Scientist: The site on this target, a bacterial DUF4242 domain-containing protein, mixes greasy and aromatic side chains with charged groups and a loop of polar backbone. How does a helical minibinder cover the greasy parts without leaving the polar ones short of partners?

The target sequence is: MAKPIYKVWFMNYKDPWYKLTTEEQNKLQKQVEESEKQVGGEYVMVCMSATEEWLAWGVVKYPDFESAQKHAENLFRMNWFDYVESKTYLGTEMPQA

The starting binder is: HEDFEDVSEFFDKEELAFIILVIRRQIRRYARKSGFPISDETIEELIDAVIEKLDELLKDNGGKLSAPKLFLSLIQATEKAFKEYVKKKKK

The predicted pose of the binder on its target:
């Protein structure tokens, strides 16, 4: 019985992102969103950051760890991290008594 | 009386405060990276322009955009506003 996996992510756009055209940026964003949808990822929240270190942060819920891994593989295949700096934390909810 | 009440039918006061923070920070980042100086007064004018553009985008999309798309639109509109300002000043 698989437990949901939560990913907390923090991000900035890197300099190469800003050299992309609007169309190229839209294509990358669409590919990320399609990958999340394909693996069953659900955006729990997307937050504008109030601190200078990160531009945004959020939480995605995945049905299982394999789904989260598949999305990460898709991100690497599209060279997402050439354009986006990120820090992520994966975990599962603490069981309730 | 809030400055953006008529233009901000899509955002409440707290949402606007964070949107303004992000826009201001992004404009300052663009100015530092380009080496093109910008006054605080001009930054505030560009913020107003970006908010107007976001309201237009939301109206054009039935008042609804997904959170990731809205965030990307915010960043893209901010970059466009700064680039247009730079282009105008270089004439």

Colleague: It approaches with its first and third helices, which face strands, helices and that loop on the target. However believable they sound, all the structures and binding outcomes here are computed, not measured. Each trial changes the working design, meaning the best binder so far.

Scientist: Does R25V, in the binder's first helix, strengthen binding to the target?

Colleague: No, binding is predicted to get weaker. The binder's R25 hydrogen-bonds to the backbone of the target's S49, T51 and W54, all in the loop. Valine is short and has no side-chain donors, and with it the binder cannot be placed reliably. That suggests the arginine helps fix the binder's position, and it stays.

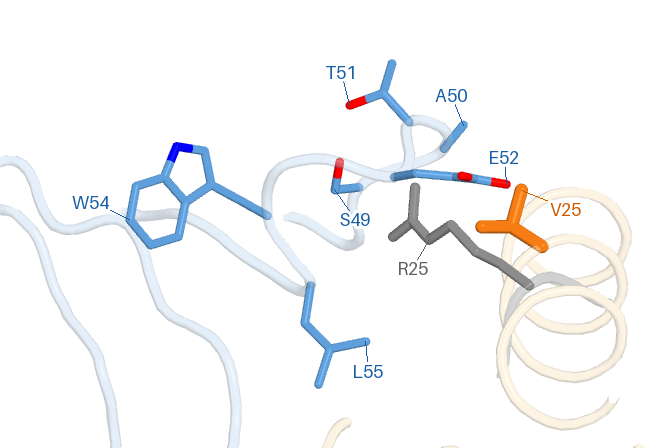
The binder's R25V is shown by target residues S49, T51 and W54, with the old side chain gray, the new one orange and the target's residues blue. Only one of the repeated predictions is pictured each time, with dashes for its possible hydrogen bonds; the text goes by what most predictions agree on, which may be fewer bonds.

Scientist: Is K33R, further along that helix, a gain-of-affinity substitution?

Colleague: No, predicted affinity is essentially unchanged. The binder's K33 forms a salt bridge with the target's D15, and arginine forms it too. Either positive group seems to serve, so the working design keeps lysine.

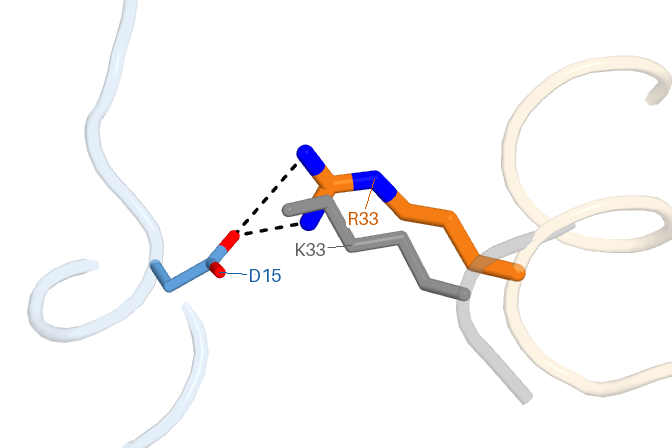
The binder's K33R is shown with target residue D15.

Scientist: Does E9K improve binding, or is it a liability?

Colleague: Neither; it's predicted to be neutral. Position 9 lies in a binder loop, where neither glutamate nor lysine makes lasting contact with the target. The reversed charge apparently has little to act on, and E9 stays.

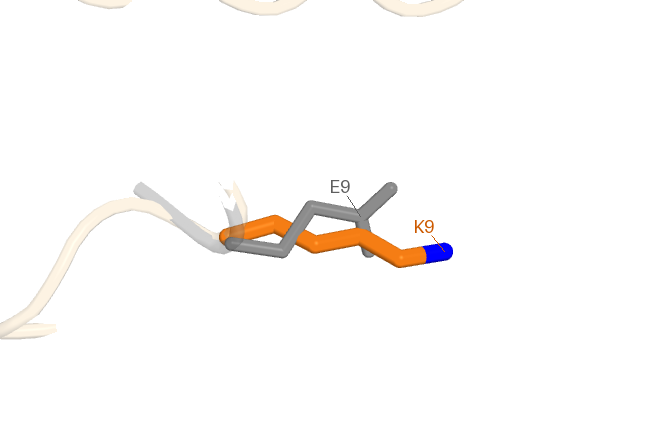
The binder's E9K is shown, with no target residue near enough to draw.

Scientist: Is L70F, in the binder's third helix, an upgrade?

Colleague: No, more of a sidegrade in the predictions. This helix meets the target, but neither leucine nor phenylalanine at this position engages it steadily. Extra hydrophobic surface presumably helps only where it finds a partner, and L70 remains.

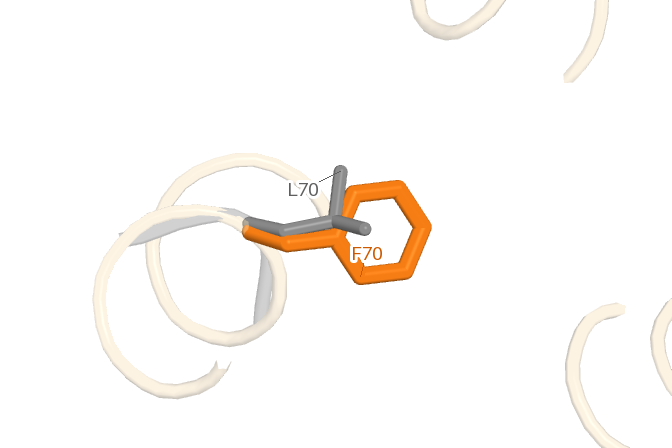
The binder's L70F is shown, with no target residue in drawing range.

Scientist: Is E79R, in the same helix, favourable or unfavourable for binding?

Colleague: Neither; it looks neutral as modelled. The binder's E79 only grazes the target's Y18 and Q25, whereas arginine hydrogen-bonds to the backbone of the target's L20. The binder's I75 also gains contact with the target's W17, while its Q26 stops resting against the target's L55. These changes may offset each other, and the working design is unchanged.

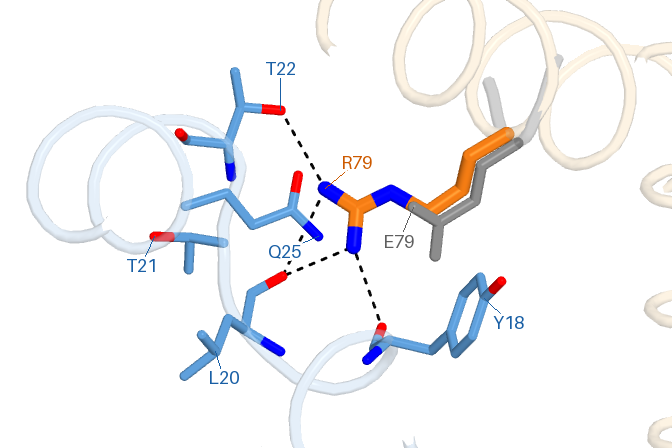
The binder's E79R is shown near target residues Y18, L20 and Q25.

Scientist: Do R25N and I75R together confer improved recognition of the target?

Colleague: No, predicted recognition worsens greatly, and the binder has no dependable placement. Asparagine can donate hydrogen bonds but may be too short to reach the target backbone that R25 holds. In the third helix, I75 lies against the target's Y13 and L55, so arginine would bring a charge into a greasy spot. Either change could hurt, and their shares can't be separated. Both are dropped.

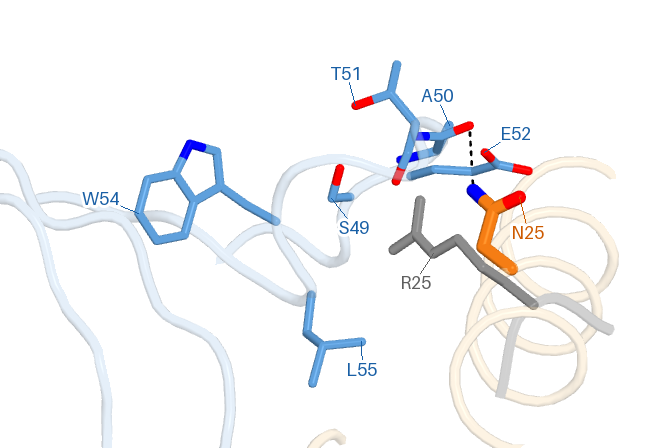
The binder's R25N is shown by target residues S49, T51 and W54.

Scientist: Does F18V, in the first helix, strengthen binding?

Colleague: Yes, it is predicted to strengthen binding. Phenylalanine sits against the target's M48 and A50, and the smaller valine reaches both as well. The binder's R25 gains contact with the target's E52 and its F71 with the target's M11, although its V22 loses M48. Perhaps less bulk lets the helices settle more comfortably. F18V joins the working design.

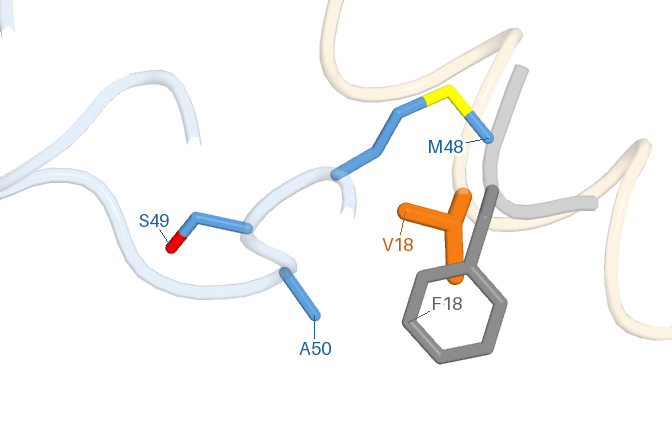
The binder's F18V is shown with target residues M48, S49 and A50.

Scientist: Is R29H, also in the first helix, a gain-of-affinity substitution?

Colleague: No, it reduces the computed affinity. The binder's R29 forms a salt bridge with the target's D15 and leans on the target's Y18. Histidine, shorter and mostly uncharged, loses the bridge and only brushes that ring. The binder's V22 and F71 pick up contact with the target's M48, but that apparently doesn't compensate. R29 stays.

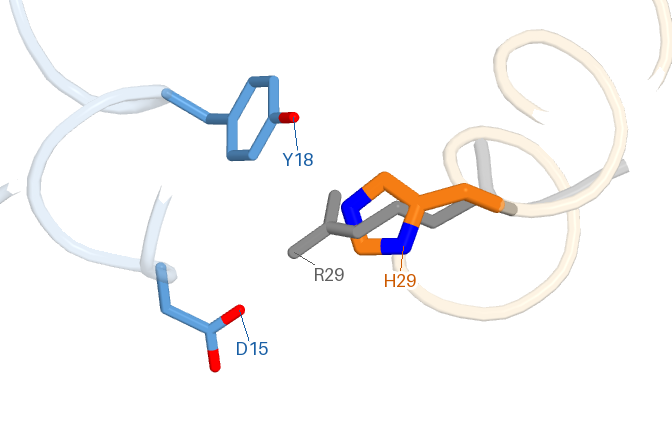
The binder's R29H is shown with target residues D15 and Y18.

Scientist: Does Y30N, next door, improve binding, or is it a liability?

Colleague: It improves predicted binding. The binder's Y30 rests against the target's Y18, while asparagine has no persistent contact with the target. The binder's E79 now lies against Y18 instead. Removing the ring may free room around that tyrosine, though the contacts don't fully explain the gain. Y30N is carried forward.

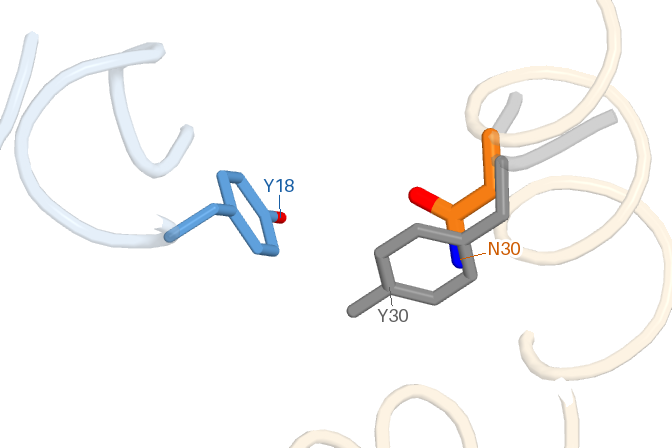
The binder's Y30N is shown near target residue Y18.

Scientist: Is E15S, earlier in that helix, an upgrade?

Colleague: No, it's modelled as a sidegrade. The binder's glutamate just skims the target's M48, and serine does the same. Length and charge seem to matter little at this fringe, so E15 stays.

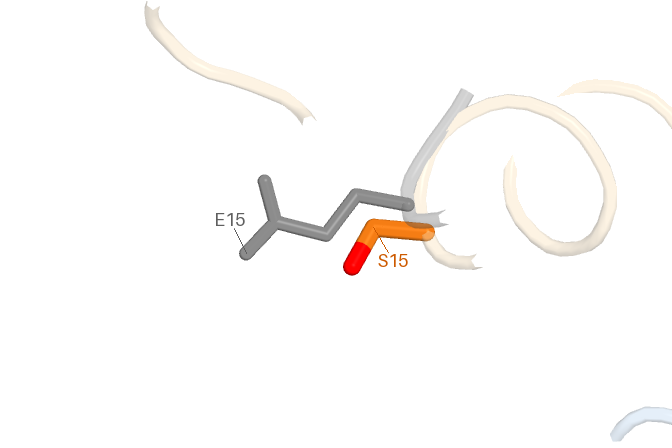
The binder's E15S is shown, with no target residue close enough to appear.

Scientist: With F18V and Y30N in place, is K33R favourable or unfavourable?

Colleague: Neither; the prediction is again neutral. Lysine and arginine each pair with the target's D15, so the changes along the helix have created no evident preference. The working design retains K33.

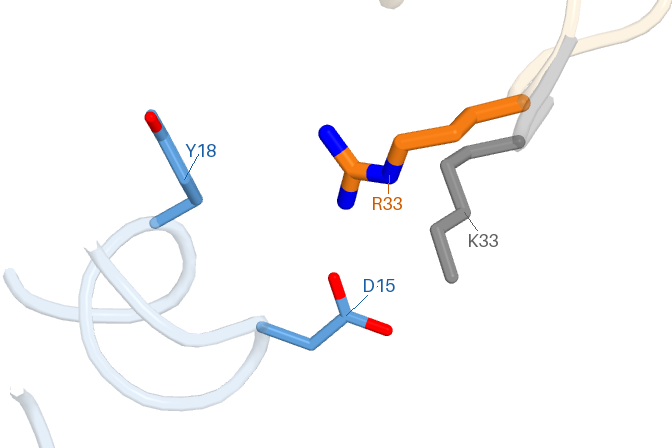
The binder's K33R is shown near target residues D15 and Y18.

Scientist: Does R25V confer improved recognition in the present working design?

Colleague: No, recognition is predicted to worsen sharply. Here the binder's R25 hydrogen-bonds to the backbone of the target's S49, A50 and T51 and lies against E52. Valine keeps only the E52 contact. The binder's R29 also loses both its salt bridge with the target's D15 and its contact with Y18. I infer that the hold on the loop helps position the rest of the helix. R25 stays.

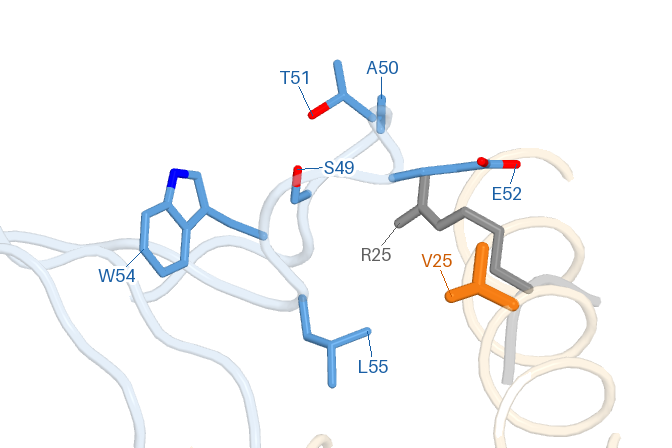
The binder's R25V is shown with target residues S49, A50, T51 and E52.

Scientist: Does I19V, in the first helix, strengthen binding?

Colleague: No, computed binding stays about the same. Isoleucine and valine both nestle against the target's M48, so isoleucine's extra carbon seems dispensable. The working design keeps I19.

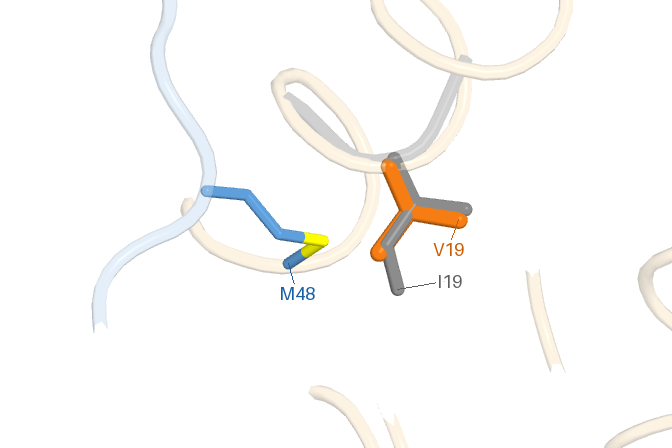
The binder's I19V is shown with target residue M48.

Scientist: Are P68I and E79Q, made together in the third helix, a gain-of-affinity pair?

Colleague: Yes, predicted affinity improves. The binder's P68 touches the target's Y43 and V46, and isoleucine keeps those while extending to W9 and Q29. At binder position 79, glutamate merely lies against the target's Y18, whereas glutamine hydrogen-bonds to the Y18 backbone and to the target's Q25. The binder's I75 also gains contact with the target's W17.

Isoleucine offers more hydrophobic reach, and glutamine's amide can donate hydrogen bonds as a carboxylate cannot. Both are plausible contributors, but neither is tested alone. The pair enters the working design.

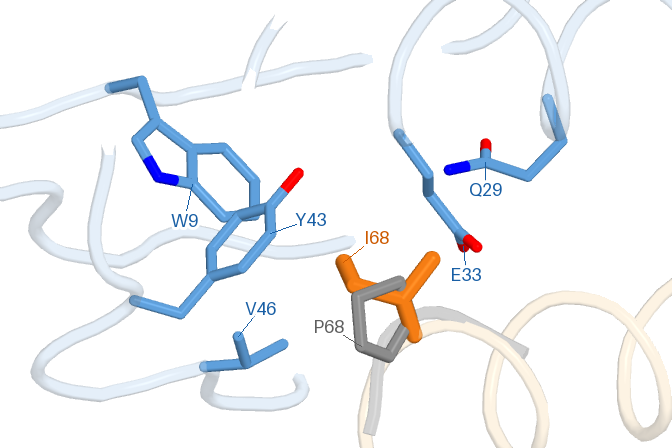
The binder's P68I is shown with target residues W9, Q29, Y43 and V46.

Scientist: Does L72D, in that helix, improve binding, or is it a liability?

Colleague: It's a predicted liability. The binder's L72 fits against the target's W17 and Q29. Aspartate keeps Q29 and adds a hydrogen bond to the target's Y13, but gives up the tryptophan. The binder's I75 loses W17 too, and its Q79 loses the bond to the target's Q25. The new bond probably cannot repay the lost packing and the cost of drawing a carboxylate out of water. L72 stays.

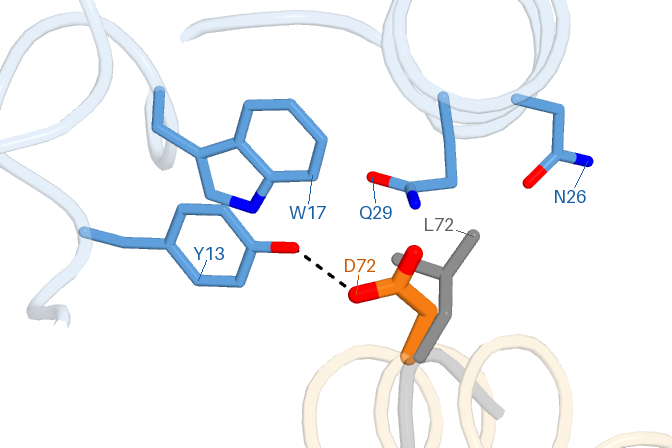
The binder's L72D is shown with target residues Y13, W17 and Q29.

Scientist: Is L74T, also in the third helix, an upgrade?

Colleague: Yes, a predicted upgrade. The binder's leucine makes only glancing contact with the target's M48, while threonine sits properly against it. The shorter, branched side chain may allow a closer approach, and L74T is kept.

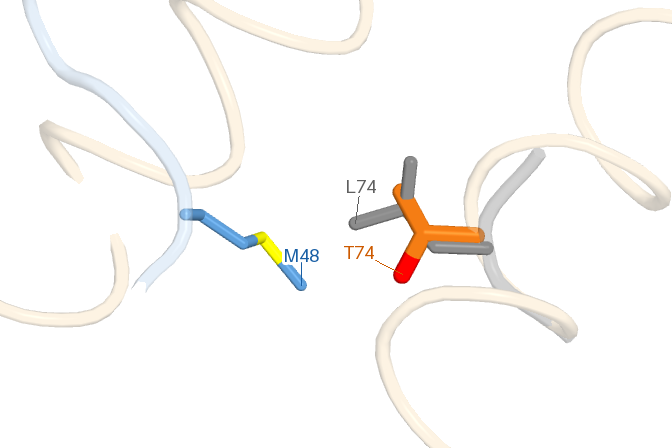
The binder's L74T is shown with target residue M48.

Scientist: Which design comes out best overall?

Colleague: The one carrying F18V, Y30N, P68I, L74T and E79Q. It is predicted to bind far better than the starting binder, and its interface is modelled with confidence.

Its sequence is: HEDFEDVSEFFDKEELAVIILVIRRQIRRNARKSGFPISDETIEELIDAVIEKLDELLKDNGGKLSAIKLFLSTIQATQKAFKEYVKKKKK

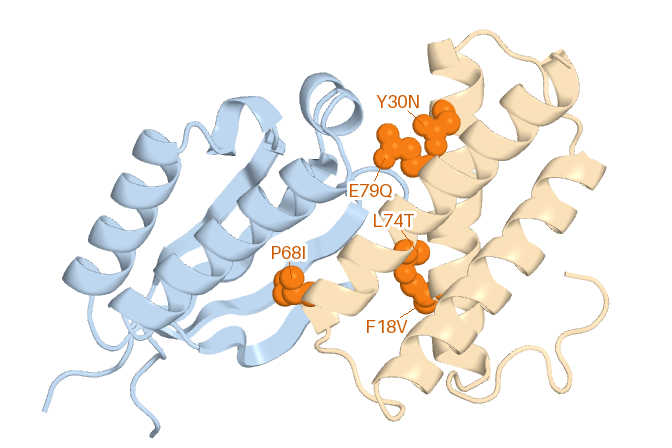
The whole final complex is shown with the target pale blue, the binder pale orange and the side chains that differ from the start as orange spheres.

Scientist: So what does this target want from a binder?

Colleague: From the first helix, the predictions favour long, positive side chains: R25 for the backbone of the target's loop, R29 for its D15 and Y18, and lysine or arginine at 33 for D15. Around the target's M48 they favour modest bulk, with valine at binder position 18, isoleucine or valine at 19, and threonine at 74.

From the third helix, they favour hydrophobic cover: I68 against the target's Y43 and V46, L72 against W17, and I75 against Y13 and W17, though I68 is supported only together with Q79, which bonds to the target's Y18 backbone. The binder's F71 also spans the target's strands, and its Q26 and Q76 supply hydrogen bonds, but no trial varies them.

The predictions argue against shortening the binder's R25 or R29, putting an acid at 72, or keeping the aromatic rings at 18 and 30. The changes tried at binder positions 9, 15 and 70, which hardly meet the target, are predicted to make little difference.